A 71-residue minibinder against Tn7 transposition protein A from Bacillales

The target is Tn7 transposition protein A, from Bacillales.

Target sequence: MAKRKRNNSTEEKIDKWIKEGRGQGEGGDYKPWLRVQDVASHGYATRDKGWKTGRIHHFLSDLELNYLYTLDWSSYVVDIREQYPLLPLEKTIAIADEIGVNHPKEDGSHGPYKVITSDFYIICKTEKGEKVCVRTIKPVDNLNVRELEKFDIEKRYFEDIGITDWKLVIDQELPNNFIKNMKWIYDCKYLDNRPNINLQLVNSISPVLYKVIKMESIGLSTLALQYDEKMGLENGTCLFIIKYLLANKIWKTNMNEVINPSMPLQIEDIELQVNKLLG

Starting binder sequence: MLKKLSPEEYRKKFREALDKGDPEKLAILGFLLGLSSPSFAEGFTEEEIEEAKKIAEEVWEEYKREKRAER

Predicted complex (target, then binder):
């Protein structure tokens, strides 16, 4: 009885994706192994450019996006590579056999072996140069023994290539207030797609807004709209500039307390820090 | 969070976590196996953590060996 062709289309897919440069490149040129259009489940591509990479990121869950916000804020993070493939596939297969666990397969236990990905391959700046950190992110409720087996393969793979800072991150560890604030300012990092707002306008308006925010107890949204009108600007311009100044750390606020636009914004004194430099 | 238990109690708890698949207990076990954040061991000395890690490693290896034999 003639039996059907084997499932070699997955090996052809792996070779094709490697040739396309998936899992390769740096910064803005990095191409993730998996994109949201490549999976059947609900994935999420960012709508805004990442702050470190300047590119659109691809995530398989909202939790990964929440973790991205913490990385983009960090002054130590230099590059972020999501959906990072553990290649060559033969290496993870050999590791799984060595440590006594089953390697992931497509379509359950009967499909071809599956390329394992880590959620985040992160380049961090240290005193001694650049260091790699690898993070996989999970809700605690989604942990099971099978996930621990897969993490065991991931950890061993990175150890074999000299990367020892591999960690699982659980949703309970994420700073929820900080993430809410990041979501609120995230699309305000860049001026690129804001034709009516350039750096010259930001620089001319920011001292005026700073003075009012420090001197008056007015809700942030109300103040921003008032100054849009006073300065003949399109609605939302001053609020965008304020969020731009926060996103770029030009104005500093407590990111661990949720910013409520209906309340006055609390920001640190800038001029006092400059004056202290003269001491 | 990891709790201070006797070695026998640790072995029982870790094996139950593996057999039942309780996510919160598996997160703690994963920490002890070096697969997750160390935030689970607040209030423990290094010696106490190392003891729990040894037990977790023994239970994990026994579990994997049993599952391999069942293949």

Every structure and every binding outcome described here was computed, not measured at the bench.

The first design carried the mutation R71G. R71 is the binder's last residue, and in the starting design, which served as the first template, it made a hydrogen bond to N102 of the target. Removing that side chain left the design level with the template in the predicted ranking, so R71 was kept. G71 made no lasting contact with the target. The hydrogen bond probably added little at this chain end, since losing it cost nothing that the prediction could detect.

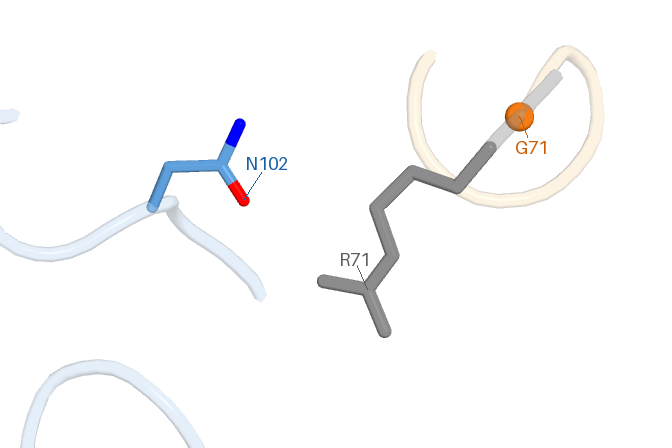
R71G, with the old side chain in gray, the new one in orange and target residue N102 in blue. Throughout, dashed lines are the polar contacts of just the one model drawn; a bond that most other predictions lack is treated as absent in the text.

The second design tested W60M. W60 sits in the binder's third helix, where its large ring system lay against V145, L148 and E149 of the target and also formed a hydrogen bond to D152. The design was predicted to rank lower than the template, and W60 stayed. Modelling did not settle on a dependable arrangement for the methionine version, so its contacts can't be read. One likely factor is that methionine, unlike tryptophan, has no N-H group to offer D152.

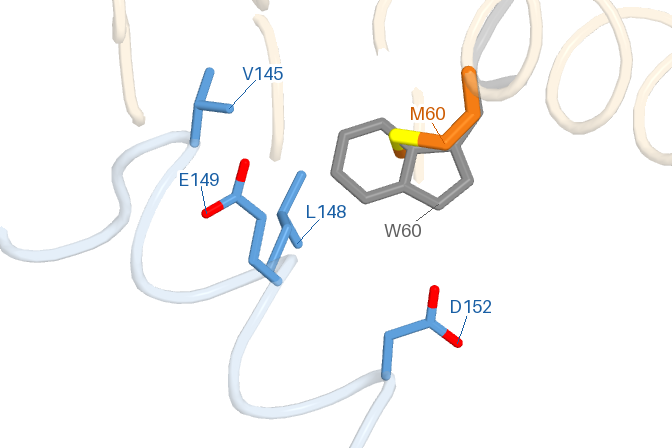
W60M laid onto the earlier design's pose, with target residues V145, L148, E149 and D152.

Next came S37D, in the loop that follows the binder's second helix. S37 was only lightly in touch with L168 and E173 of the target. The predicted ranking did not move, and the template was retained. D37 placed a negative charge near E173, which is also negative. That pairing should be mildly unfavorable, yet no penalty appeared, perhaps because the serine had been contributing little to begin with.

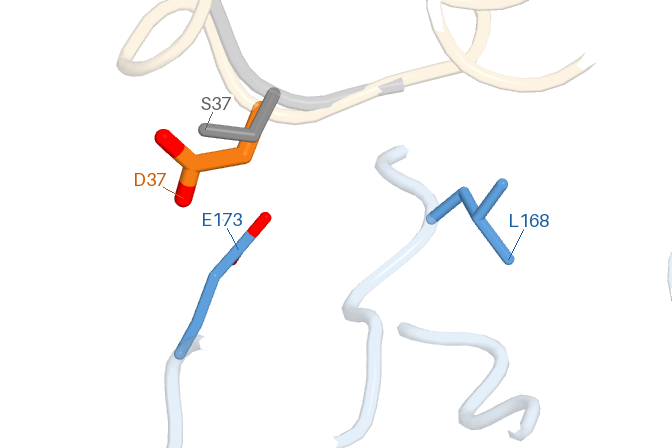
S37D, with target residues L168 and E173.

R68Y changed a residue near the end of the third helix, where the arginine made slight contact with G100 of the target. This design tied with the template in the predictions, and R68 was kept. The new tyrosine formed a hydrogen bond to D97 and rested against G100. Those contacts look like a gain, but the swap also gave up a positive charge close to an acidic residue, and the two effects may have cancelled.

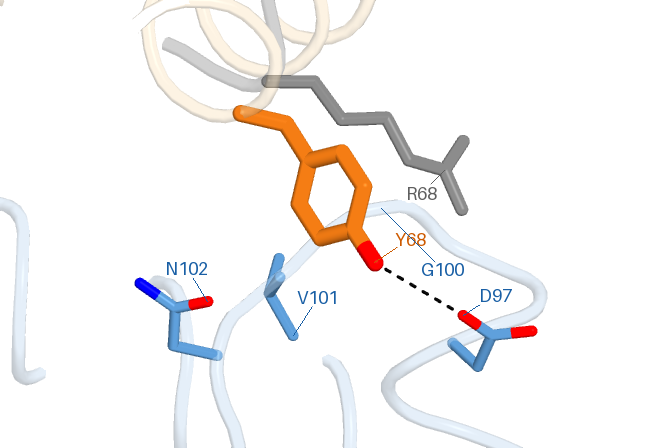
R68Y, with target residues D97, G100, V101 and N102.

The fifth design introduced G34F at the end of the second helix. With no side chain, G34 had only a faint contact with K155 and W166 of the target. The mutation was predicted to rank higher than the template, and F34 was carried forward. The new ring packed against L148, F151, D152 and W166, while the binder's own F31 came to rest on I170. The likely reason is that a large aromatic side chain covered a mostly nonpolar patch that glycine had left open.

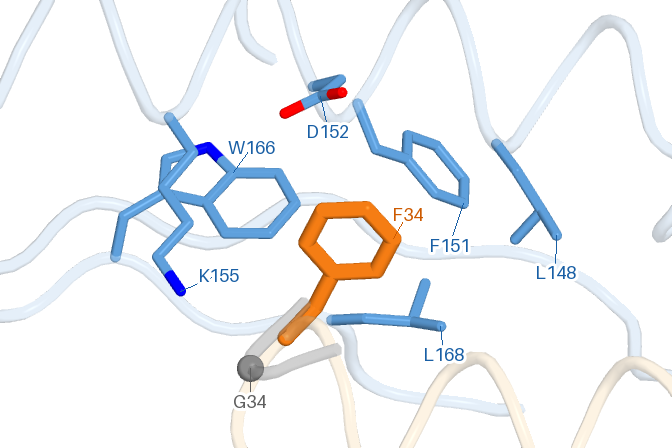
G34F, with target residues L148, F151, D152, K155, W166 and L168.

With F34 in the template, L35M altered the neighboring residue, the first of the loop. L35 had just a marginal contact with K167 of the target. Again the predicted rank rose, and M35 joined the template. M35 now packed against L168. There were losses too: F31 no longer packed on I170, and the S36 side chain gave up its hydrogen bond to the backbone of L168. Methionine's longer, unbranched side chain may simply have reached the nonpolar L168 better, by enough to outweigh those losses.

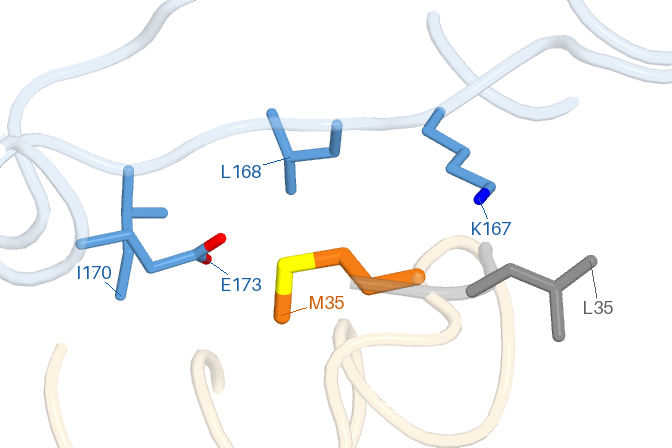
L35M, with target residues K167, L168, I170 and E173.

F40L was then tried further along the same loop, where F40 packed on I170 of the target. The result was a tie in the predicted ranking, so F40 remained. L40 had only a weak hold on I170, as might be expected from a smaller side chain without an aromatic ring. Elsewhere, however, the binder's L26 packed on L143 and S39 formed a hydrogen bond to E173, and these new contacts may have made up the difference.

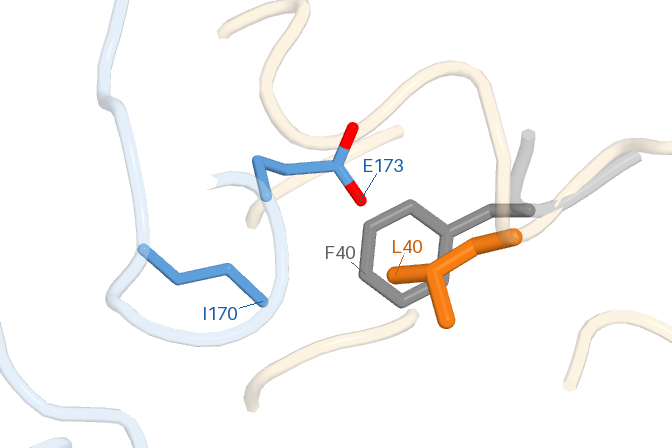
F40L, with target residues I170 and E173.

The next design held K64Y, in the third helix. K64 packed on V101 of the target and formed a salt bridge with D152. This mutation sent the design far down the predicted ranking, and K64 was kept. Y64 still packed on V101, and it added packing and a hydrogen bond to E149. The binder's R68 also gained a hydrogen bond to the backbone of I99, and E61 no longer sat close to the like-charged D152. Even so, those changes did not make up the deficit. The probable cause is the loss of the lysine's positive charge, which tyrosine cannot replace opposite D152.

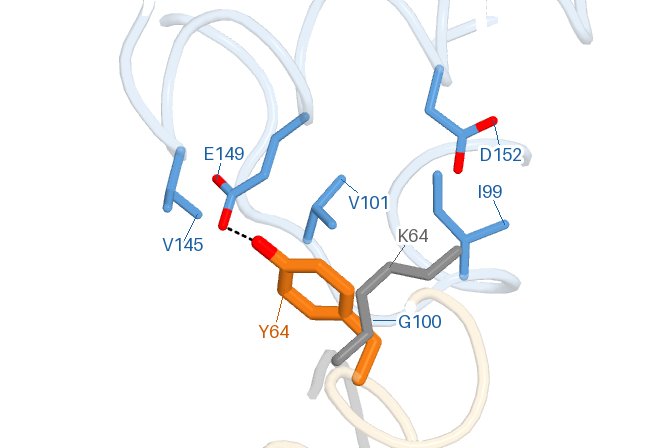
K64Y, with target residues I99, G100, V101, V145, E149 and D152.

L18K moved to the first helix, where L18 brushed against V145 and L148 of the target. The design ranked even with the template by prediction, and L18 was retained. K18 had no stable contact of its own, but the whole binder settled into a shifted pose. Packing of P23 on D141 and of L26 on N144 disappeared, along with the hydrogen bond from the L33 backbone to K155. In exchange, the L5 backbone formed a hydrogen bond to Q172, E24 packed on V145 and I28 packed on L143. The gains and losses may have balanced, though the contacts alone cannot prove it.

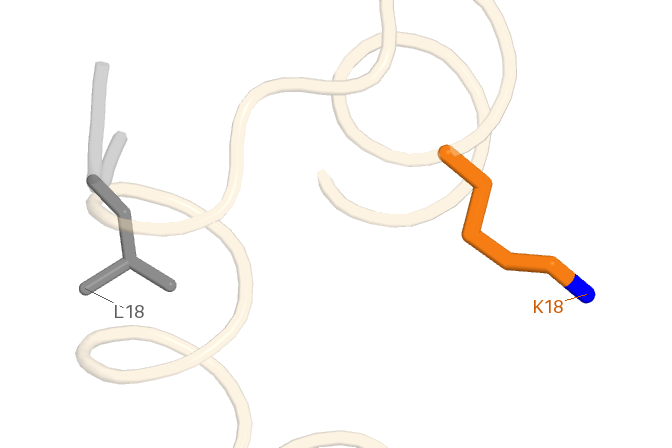
L18K, with the old binder laid onto the new pose; no target residue lies close enough to be drawn.

F34M returned to the end of the second helix. In the template, F34 packed on L148, F151, D152, K155 and W166 of the target. Replacing it with methionine gave a design predicted to rank far lower, and F34 stayed in place. Of those five contacts, M34 kept only the one with F151. Methionine is nonpolar but has no flat aromatic ring, so it probably covered this patch much less completely.

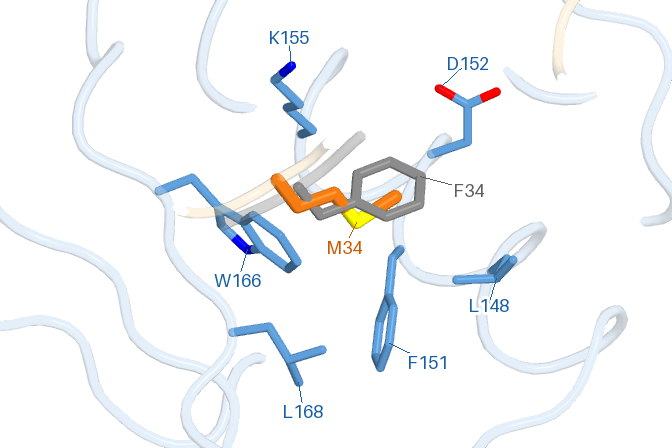
F34M, with target residues L148, F151, D152, K155, W166 and L168.

L18M tested the first-helix position again, where the template's leucine lightly touched V145 and L148. The drop in predicted rank was large, and L18 was kept. M18 made no steady contact with the target. P23 lost its packing on D141 and E61 moved away from D152, while S37 gained a hydrogen bond to E173. These contacts do not explain the result: L18K also lost its own contact and the one at P23, yet it held level.

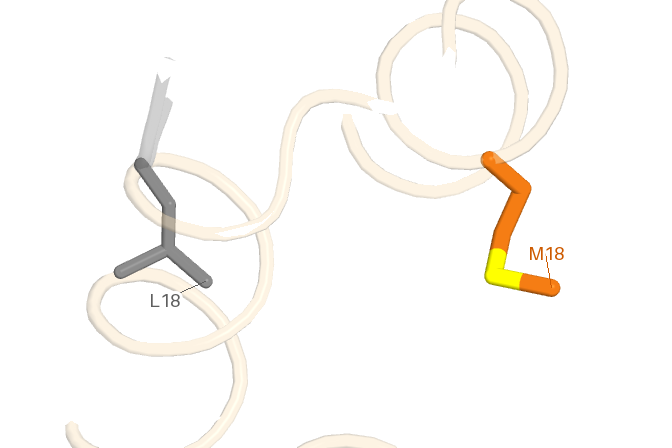
L18M, with the old binder laid onto the new pose; no target residue lies close enough to be drawn.

P23I addressed the start of the second helix, where P23 packed on D141 of the target. The design fell well below the template in the predictions, so the proline remained. I23 made no lasting contact with the target. Isoleucine is also nonpolar, so polarity is unlikely to be the issue; its different shape may have failed to settle against D141.

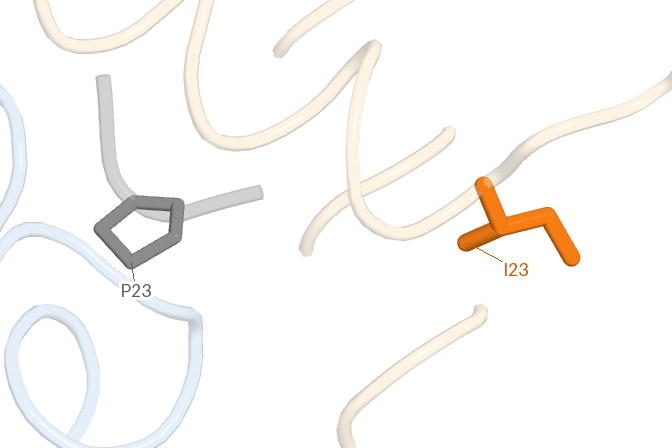
P23I, with the old binder laid onto the new pose; no target residue lies close enough to be drawn.

F34W kept an aromatic residue at position 34 but made it larger. The template's F34 packed on L148, F151, D152, K155 and W166. By prediction this design ranked lower, and F34 was retained. W34 touched all the same target residues, but the hydrogen bond from the L33 backbone to K155 was lost. The bulkier ring system may have fitted less comfortably and disturbed its neighbor.

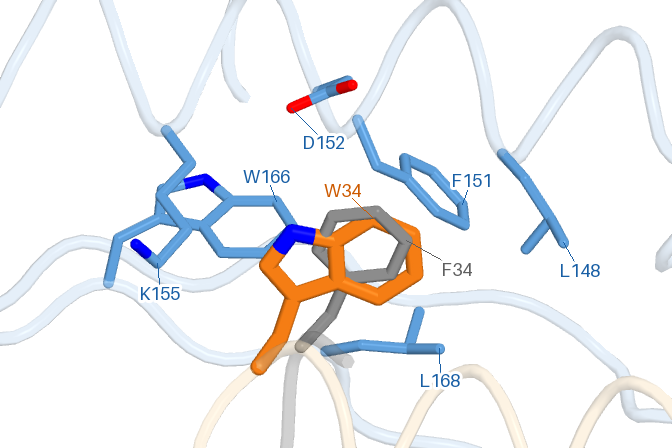
F34W, with target residues L148, F151, D152, K155, W166 and L168.

G30A was a much smaller change, one turn earlier in the second helix. G30 just grazed L148 of the target. The design was predicted to rank higher, and A30 entered the template. The alanine made light contact with L143, L148 and L168. Its single methyl group probably added a little nonpolar surface beside three leucines without crowding them.

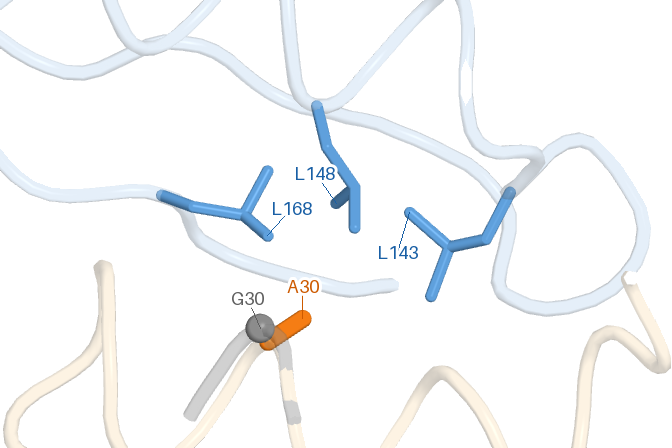
G30A, with target residues L143, L148 and L168.

W60F went back to the third helix. There W60 packed on V145, L148, E149 and D152 of the target and formed a hydrogen bond to D152. The predicted rank dropped steeply, and W60 was kept. F60 still packed on L148 and D152, but its contacts with V145 and E149 were gone. E61 formed a salt bridge with R156, while K64 came close to that same positive charge. Phenylalanine is aromatic but smaller, and its side chain cannot form the hydrogen bond to D152, which probably accounts for much of the loss.

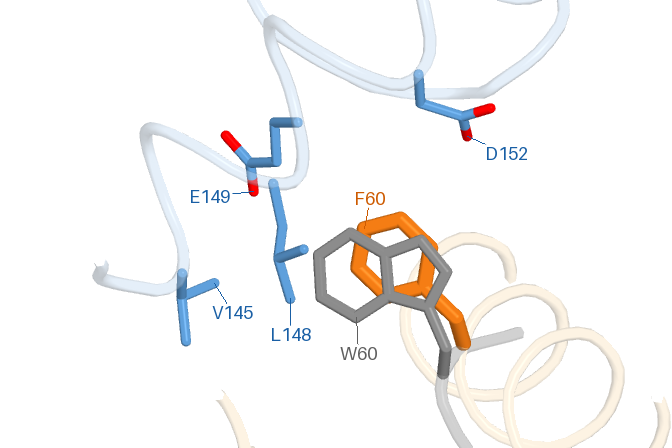
W60F, with target residues V145, L148, E149 and D152.

P23K placed a positive charge at the start of the second helix, where P23 packed on the negatively charged D141. The design ranked far below the template in the predictions, and P23 stayed. K23 found no steady partner on the target, and the binder's pose shifted. K4 packed on Q172, the L5 backbone formed a hydrogen bond to Q172, and E24 packed on V145. Meanwhile L26 lost N144, F34 lost L148, and the L33 backbone lost its hydrogen bond to K155. Opposite charge alone evidently did not hold the lysine at D141.

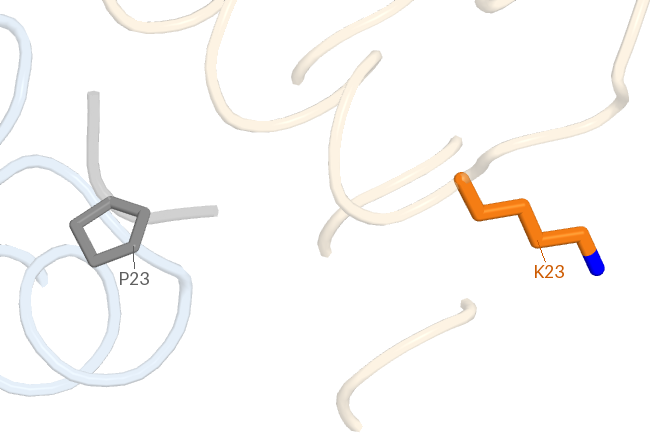
P23K, with the old binder laid onto the new pose; no target residue lies close enough to be drawn.

The overall best design therefore carried G30A, G34F and L35M, and it was predicted to rank far higher than the starting design.

Best binder sequence: MLKKLSPEEYRKKFREALDKGDPEKLAILAFLLFMSSPSFAEGFTEEEIEEAKKIAEEVWEEYKREKRAER

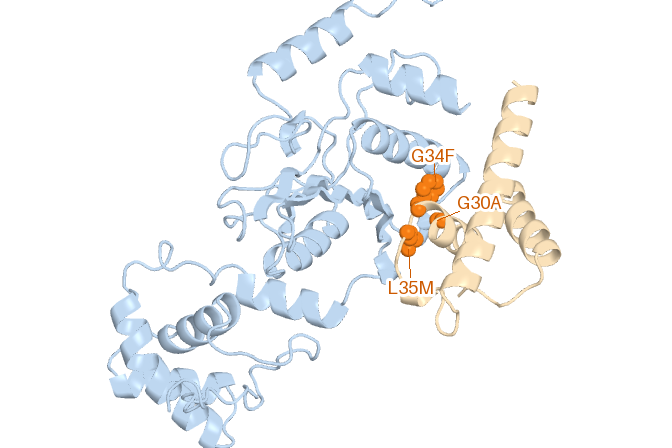
The whole complex, with the target in pale blue, the binder in pale orange and the side chains that differ from the start shown as orange spheres.

For this target, the predictions favor a binder that fills the nonpolar patch around L148, F151, W166 and L168 while answering the negative charge of D152. Position 34 carries much of the first task. It wants phenylalanine: glycine left the patch open, methionine covered too little, and tryptophan ranked lower despite touching the same residues. Beside it, methionine at 35 was favored over leucine, and alanine at 30 over glycine; larger residues at 30 were not tried.

D152 is best met from the third helix. Position 60 wants tryptophan, which combines broad packing with a hydrogen bond, and both methionine and phenylalanine ranked lower there. Position 64 wants lysine for its salt bridge, since tyrosine's extra contacts with E149 did not compensate. Proline is favored at 23, where isoleucine and lysine both fared much worse. Its contact with D141 cannot be the whole story, however, because L18K lost that contact without dropping in rank.

Other positions looked more tolerant. R71G, R68Y, S37D and F40L all ranked level, although the first three were tested before the three favored mutations were in place. Position 18 calls for caution: lysine was tolerated and methionine was not, for reasons the contacts do not show. Overall, the predictions advise against shrinking or flattening out the aromatic contacts at 34 and 60, removing the positive charge at 64, or replacing the proline at 23.